# An antibody Fv against a DUF1488 family protein

The starting design was an antibody Fv set against a helix and neighbouring strands of a DUF1488 family protein from Hyphomicrobiales. All structures and effects on binding described here were predicted by computer, not measured in a laboratory.

Target: MGSYRISVRRDIALAEFSVGVHDESCKSLARVDALSTMHAKKVARDLISLVRRRDPDGVFTVRRDLRPTA

Starting design: VH: QVQLPESGPRLVKPSETLSLTCSVSGESINNSNNYWTWIRQHPGKGLEWIGNIDFTGGTDYSPSLKTRLTISIDTSKNQFYLRLNSATAADTAVYYCAREREFTGERVIFGSIIDVWGQGTTVTVSS VL: DIVMTQSPLSLPVTPGEPASISCRSSQSLVDSDGETYLDWYLQKPGQSPQLLIYLASNRFSGVPDRFSGSGSGTYFTLKISRVEAEDVGVYYCMQDVEEPYTFGQGTKVEIK

A model of the two together, with the target as the first chain:
């Protein structure tokens, strides 16, 4: 049972979101761009699903960094 | 204890702008886990989601209102706002501000709940 | 937009008896994470709505255990095992699987 972090980062300059998942060693397992808040939620749900296929009992934490990148 | 009182004119003439303020107390509006939300309730009808705003100013609007709707935020005043242009009688409703909060517990889910509601303010659009 | 349809629209009840409210959605509310994005709210007379149930079946903090939610896909039920006088009001289901978030038309529960 691994520990994973889902991150949601907003890039105001590009008007986009970046959604990623990392393992407990901070290794990036995936990162996907999203175009809106709801799209970012949908992507995050998909990433959870993908991780759970390999690790059904995986534990997740969430990090949101919505601060403008300027 | 988080509270979300709504304020603004209770009577709006047709074609004018409906403007409301939600004053957030008990919590900083500058919270990345929250979406600050407007919802209205029409006389004799149910609830309608209007839209929301995050602390960075990012908005999502109901498509039916989008062309007339502006939601804005002032983190220094701990307030967020609703402006609805070109008001008609159909905009007569009780308006609620609300807190939409992301899940942060042991069950990590990318969804949210609307867990705190203001008391509501009635706005009548009438000549 | 996802249409949410509640039944019944009016539900007179006798205190102590069970009550059941249904909600149907025009599209599935189950997303890829396997969760069901359906919430229930109660608006008591003269009050703002309050959250009762989230993700179809989870009671929100402070909600009595006589309230239970069930369902998946497009059909959902809120049950009150033993109605109390304080349970009167209008019950709304809401989906937040996609924007715009949409509510059912409401079910008014009242003592007969």
């Amino acid at each position: 049972m691994g520990s994973y972090r889902i991150s949601v980062r907003r890039d105001i300059a590009l008007a986009e979101f970046s959604v990623g998942v990392h393992d407990e060693s901070c290794k990036s397992l995936a990162r996907v761009d999203a175009l809106s808040t709801m799209h970012a939620k949908k992507v995050a749900r998909d990433l959870i699903s993908l991780v759970r296929r390999r690790d059904p009992d995986g534990v997740f934490t969430v990090r949101r960094d919505l601060r403008p990148t300027a | 204890q988080v509270q979300l009182p709504e304020s603004g004119p209770r009577l709006v003439k047709p074609s004018e702008t409906l403007s409301l303020t939600c004053s957030v107390s008990g919590e900083s509006i500058n919270n990345s886990n929250n979406y600050w939300t407007w919802i209205r309730q029409h006389p004799g009808k149910g609830l309608e989601w209007i839209g929301n705003i995050d602390f960075t100013g990012g908005t999502d609007y109901s498509p039916s209102l989008k062309t007339r709707l502006t939601i804005s935020i002032d983190t220094s005043k701990n307030q967020f706002y609703l402006r609805l242009n070109s008001a008609t009688a159909a905009d007569t409703a009780v308006y609620y501000c609300a807190r939409e909060r992301e899940f942060t517990g042991e069950r990590v889910i990318f969804g949210s709940i609307i867990d705190v509601w203001g008391q509501g303010t009635t706005v009548t659009v009438s000549s | 937009d996802i249409v949410m349809t509640q039944s019944p629209l009016s539900l007179p009840v006798t205190p102590g008896e069970p009550a059941s409210i249904s909600c149907r959605s025009s599209q599935s509310l189950v997303d890829s994470d396997g969760e069901t994005y359906l919430d229930w709210y109660l608006q008591k007379p003269g009050q703002s709505p309050q959250l009762l149930i989230y993700l179809a079946s989870n009671r929100f903090s402070g909600v009595p255990d006589r309230f239970s939610g069930s369902g998946s896909g497009t059909y959902f039920t809120l049950k009150i095992s033993r109605v109390e006088a304080e349970d009167v009001g209008v019950y709304y289901c809401m989906q937040d699987v996609e924007e715009p978030y949409t509510f059912g038309q409401g079910t008014k529960v009242e003592i007969k």

Numbering runs sequentially along each chain. Binder residues are marked HC (heavy chain) or LC (light chain), and unmarked residues belong to the target.

HC F110, in CDR-H3, lay between helix and strands against I6, V8, K41, A44, I48 and V62, with its backbone hydrogen-bonded to R45. Salt bridges joined HC D54 to R10, HC E100 to K41, HC E102 to R64, and LC D31 to K42 and R45. Each mutant was compared with its parent, the best design up to that point.

## The helix face and its borders

HC S112E + LC Y37N + LC Y101K replaced a serine that grazed K41, a tyrosine that packed and hydrogen-bonded against R45, and a tyrosine resting on M38. In the prediction, the complex seemed more loosely bound. No reliable pose emerged, but the loss of aromatic surface and a new lysine facing a basic helix were plausible costs.

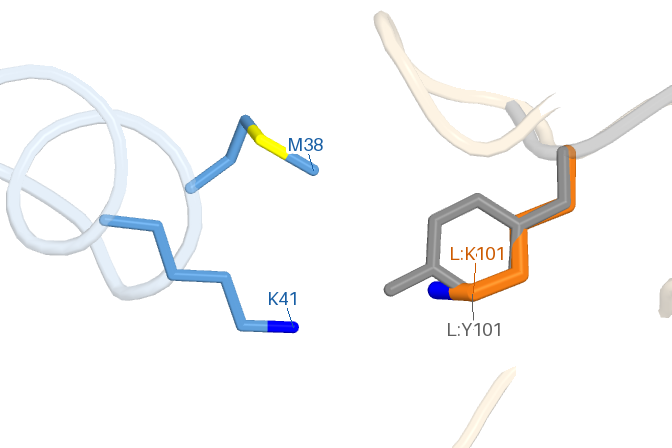
LC Y101K is overlaid on the parent's pose near M38 and K41, with the old side chain gray, the new one orange and target residues blue. These views use one predicted model apiece and draw its polar contacts as dashes; the text counts only contacts that most of the models share.

HC V108T + LC Y37H changed a valine lying on F60 and V62, along with the tyrosine on R45. The mutant's predicted hold on the target was weaker than the parent's. Its placement was uncertain, though threonine's hydroxyl may have suited the nonpolar strand patch poorly.

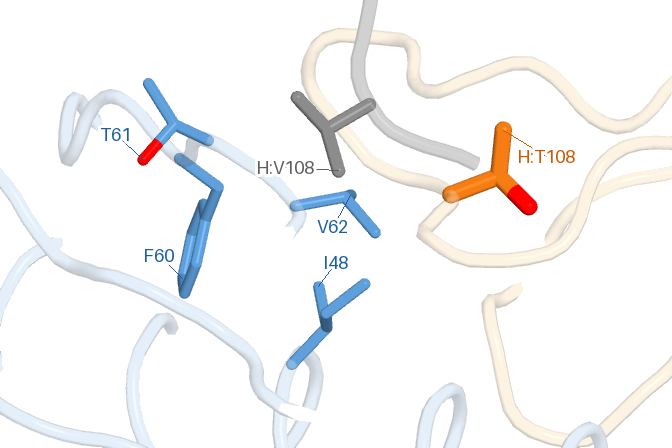
HC V108T is overlaid on the parent's pose beside I48, F60, T61 and V62.

HC Y35L + LC Y37I + LC D96H removed the tyrosines on T37 and R45 and an aspartate at the fringe of M38 and R45. Computed binding came out weaker than for the parent. The model found no dependable pose, perhaps because aliphatic side chains could not stand in for the flat, polar rings.

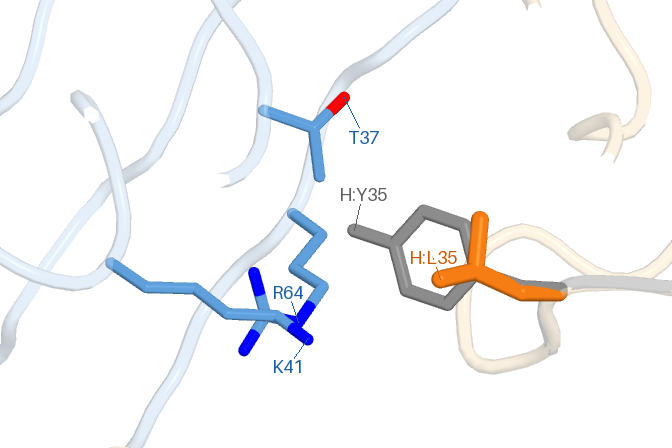
HC Y35L is overlaid on the parent's pose near T37, K41 and R64.

HC T56Y + LC D33R + LC D96N altered a threonine that hydrogen-bonded to R10 and touched L66, an aspartate lying against R45, and the same fringe aspartate. The modelled complex appeared less tightly bound. Its geometry was unresolved, but removing acids and adding an arginine near R45 could have caused repulsion.

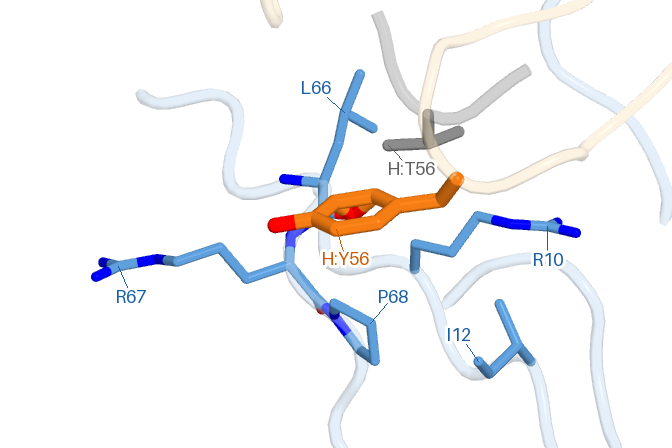
HC T56Y is shown with R10, I12, L66, R67 and P68.

## Around R64 and T37

HC E102L + LC Y37H + LC E99G gave up the salt bridge to R64, the tyrosine on R45 and a glutamate packed against M38. This mutant was predicted to grip the target far more strongly, and it became the parent.

HC L102 packed against R64, LC H37 still lay on R45, and LC G99 only brushed M38. HC S32 gained a backbone hydrogen bond to R64, HC N52 bonded to T37, and framework HC W49 met M38, while HC T56 lost its bond to R10. Arginine offers a nonpolar stem as well as a charge, so leucine may have suited R64 while HC D54 took over the salt bridge. No change could be credited alone, and LC Y37H had also appeared in a mutant that fared worse.

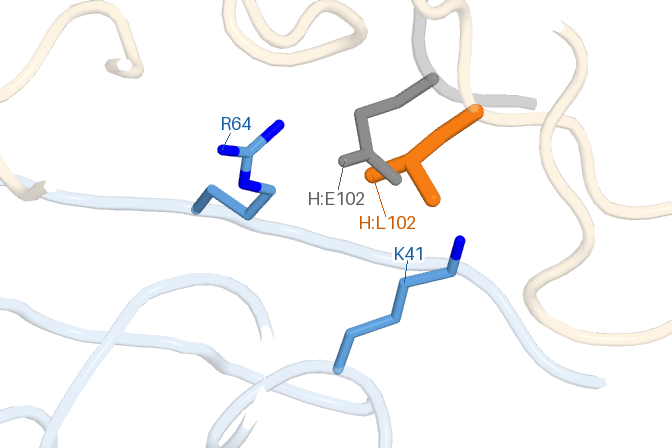
HC E102L is shown with K41 and R64.

HC Y35D + HC D54Y changed residues that both touched T37 and R64, the aspartate through its salt bridge. Predicted binding came out far weaker than for the parent. The pose shifted: HC D35 hydrogen-bonded to T37, HC Y54 lay on F17, and the bonds from HC S32 and HC N52 disappeared. Stripping R64 of its partners probably outweighed the new contacts.

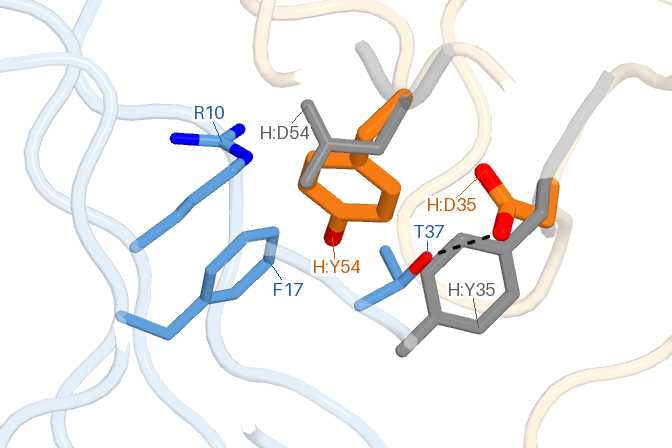
HC D54Y + HC Y35D are shown with R10, F17 and T37, with the parent overlaid on the new pose.

HC S32G + HC F110V + LC G99L altered the serine whose backbone bonded to R64, the phenylalanine between helix and strands, and the glycine near M38. The complex seemed much looser in the model. In a shifted pose, LC L99 packed on M38 and HC G32 lost the R64 bond. HC V110 kept to the helix but missed I6, V8, I48 and V62, suggesting that valine was too short to span the groove.

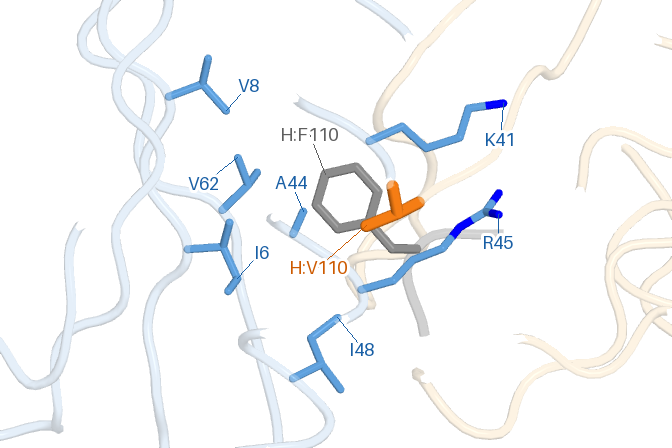
HC F110V is shown with I6, V8, K41, A44, R45, I48 and V62.

HC G58S + HC L102W enlarged a glycine lying loosely near R10, F17 and T37, and the leucine on R64. The mutant's computed attachment was far weaker than the parent's. HC S58 met F17 and HC W102 reached V8, K41 and R64, but HC N52 and HC D54 lost T37, and HC F55 lost R64. The added bulk may have displaced CDR-H2.

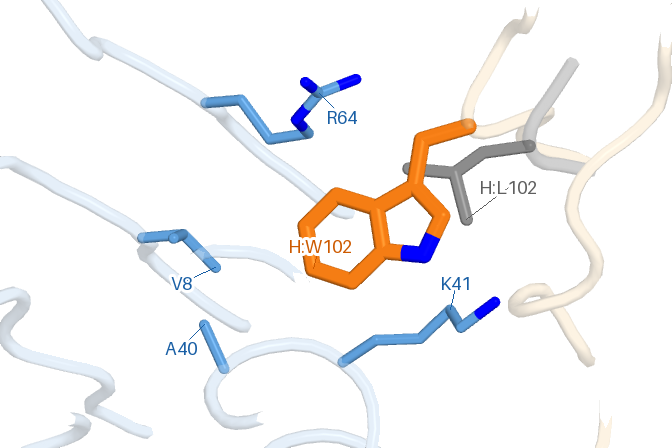
HC L102W is shown with V8, A40, K41 and R64.

HC F55E + HC I109M replaced a ring resting on R64 and D65 and an isoleucine against I48 and R52. Binding was predicted to fall well below the parent's. Neither new residue held a steady contact, and HC L102 came off R64. Glutamate may have been repelled by D65, while flexible methionine may have fitted the helix less snugly.

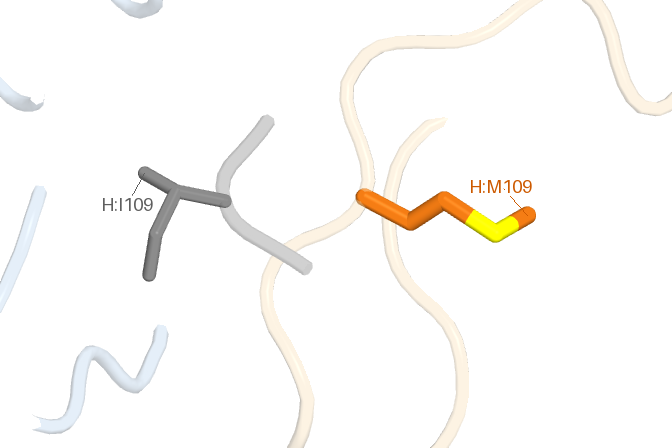
HC I109M is shown with the parent overlaid on the new pose and no target residue close enough to draw.

## CDR-H2 and the acidic light-chain loop

HC G58N + LC D31G changed the glycine near R10, F17 and T37 and the aspartate bridging K42 and R45. The predicted complex seemed far more loosely bound. No trustworthy pose was obtained, though the glycine at LC 31 could not have kept those salt bridges.

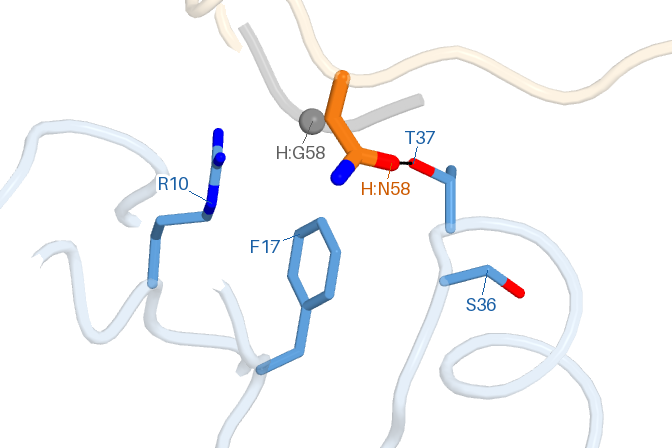
HC G58N is shown with R10, F17, S36 and T37.

HC Y35F + HC F55W modified the aromatic residues flanking R64, which also touched T37 and D65, respectively. The mutant was expected to hold the target much more weakly than the parent. With its pose undetermined, the missing hydroxyl and the larger ring both remained suspects.

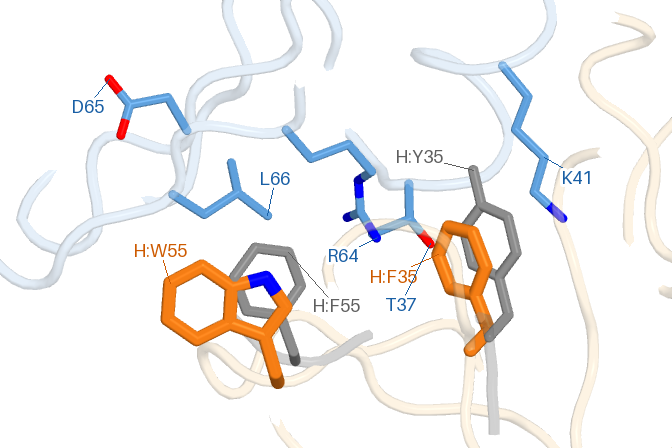
HC Y35F + HC F55W are shown with T37, K41, R64, D65 and L66.

HC I109L + LC D96N made conservative changes to the isoleucine on I48 and R52 and an aspartate at the edge of K41 and R45. Modelled binding came out far weaker than for the parent. There was no reliable pose to explain so large an effect.

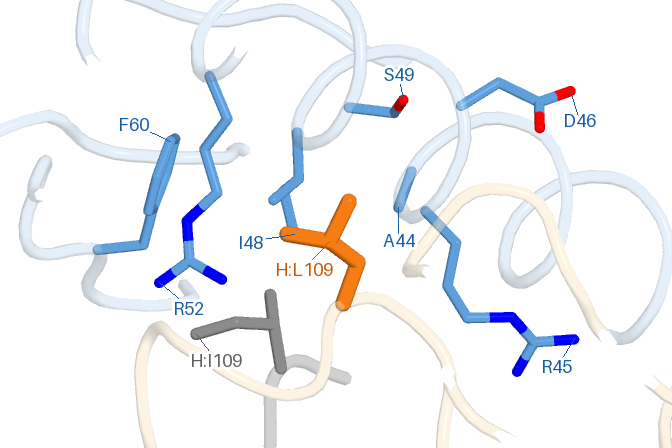
HC I109L is overlaid on the parent's pose near A44, R45, I48, R52 and F60.

HC Y35F + LC D33S removed the hydroxyl from the tyrosine on T37 and R64, and an acid just touching R45. The complex again appeared much looser in the prediction. Its placement was unclear, but the recurrence of HC Y35F hinted that the hydroxyl mattered.

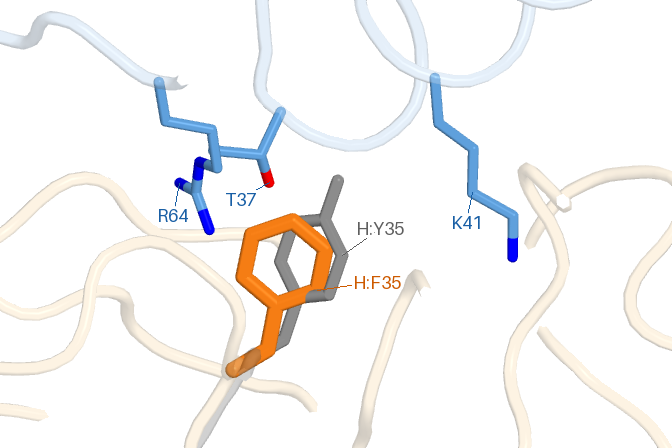
HC Y35F is shown with T37, K41 and R64.

HC G58S + LC D33E added a side chain near R10, F17 and T37 and lengthened the acid beside R45. The predicted association was far weaker than the parent's, and no pose was dependable. Every mutant replacing HC G58 had fared badly, suggesting a need for glycine's small size or backbone freedom.

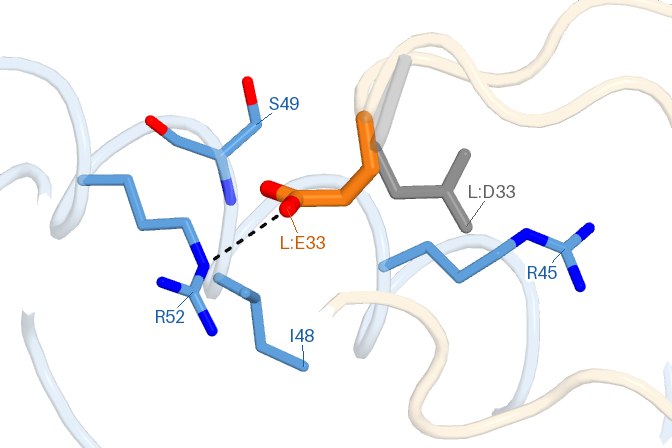
LC D33E is shown with R45, I48, S49 and R52.

HC D54F + HC T104P + LC D31S removed the aspartates paired with R64 and with K42 and R45, plus a threonine skimming V62. Computed binding fell far short of the parent's. The model could not place the Fv with confidence; lost charge pairing or a proline-stiffened CDR-H3 could have been responsible.

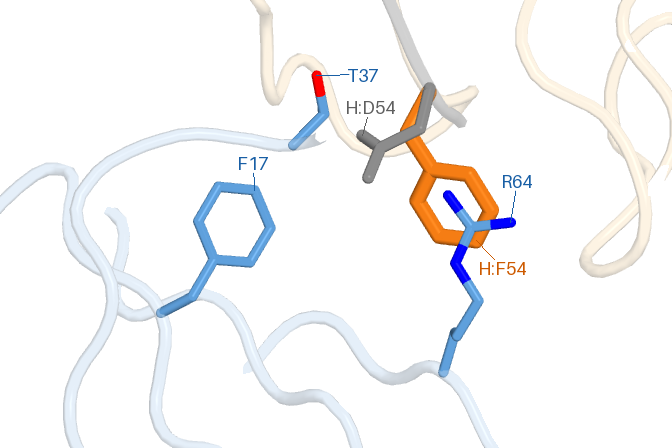
HC D54F is overlaid on the parent's pose near F17, T37 and R64.

## The groove and its strand edge

HC F110M + HC G111V changed the phenylalanine spanning the groove and an adjacent glycine with no lasting target contact. In the prediction, the complex seemed more tightly bound, and this mutant became the parent. HC M110 kept K41, A44, R45 and V62, including the backbone bond to R45, but gave up I6, V8 and I48. HC V111 only grazed R45. Methionine still reached the strand, as valine had not, and HC V111 may have steadied the loop, though their contributions could not be separated.

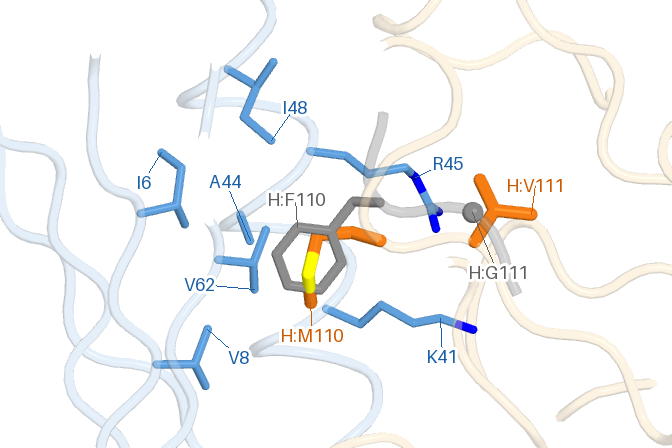
HC F110M + HC G111V are shown with I6, V8, K41, A44, R45, I48 and V62.

HC F55I + HC L102V shrank residues that packed on R64, the leucine also touching K41. The mutant's modelled hold was weaker than the parent's. HC I55 merely skimmed L66, HC V102 barely reached K41, and HC M110 lost R45, although LC D33 gained a salt bridge there. The shorter, branched side chains probably left R64 poorly covered.

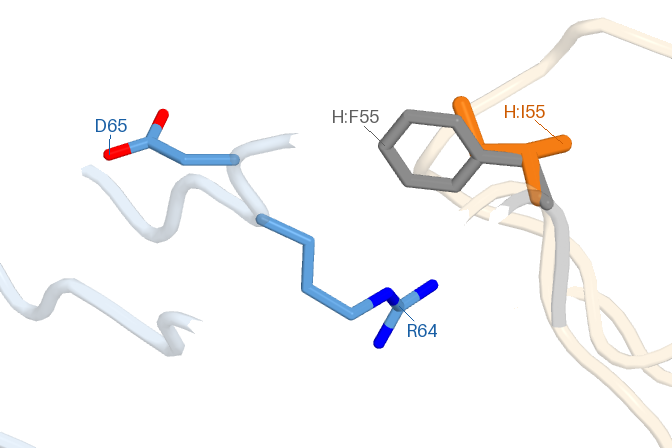
HC F55I is shown with R64 and D65.

## The interface as a whole

The best design carried HC E102L + HC F110M + HC G111V + LC Y37H + LC E99G. It was predicted to bind far better than the starting design, with moderate confidence in its interface.

Final design: VH: QVQLPESGPRLVKPSETLSLTCSVSGESINNSNNYWTWIRQHPGKGLEWIGNIDFTGGTDYSPSLKTRLTISIDTSKNQFYLRLNSATAADTAVYYCARERLFTGERVIMVSIIDVWGQGTTVTVSS VL: DIVMTQSPLSLPVTPGEPASISCRSSQSLVDSDGETHLDWYLQKPGQSPQLLIYLASNRFSGVPDRFSGSGSGTYFTLKISRVEAEDVGVYYCMQDVEGPYTFGQGTKVEIK

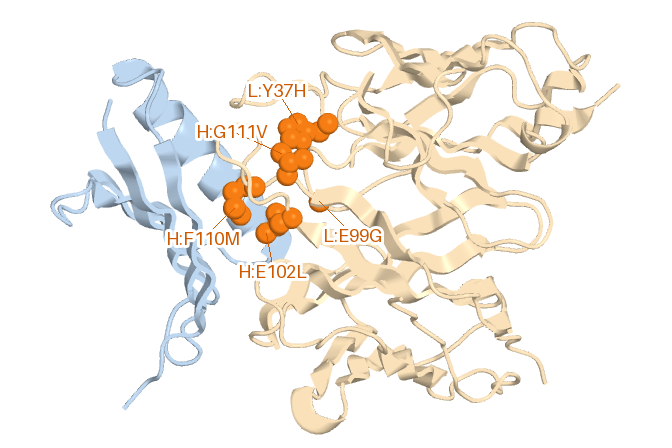
The final complex is shown with the target pale blue, the binder pale orange and the changed side chains as orange spheres.

The predictions favored a binder that met this target's basic residues with both packing and charge. Around R64, they favored tyrosine at HC 35, phenylalanine at HC 55 and a medium-sized leucine at HC 102. The groove suited a nonpolar side chain at HC 110 long enough to reach V62, with methionine there and valine at HC 111 doing best, and isoleucine at HC 109 against I48. On the helix, HC E100 paired with K41 and LC D31 with K42 and R45, while the rings of LC H37 and LC Y101 covered R45 and M38. Small polar residues, HC N52, HC D54 and HC D60, lined T37.

The predictions disfavored a side chain at HC 58, aromatic replacements for HC D54, loss of the HC Y35 hydroxyl, and fewer acids or added positive charge facing the helix. Because changes always came in groups, these preferences remained inferences about individual positions.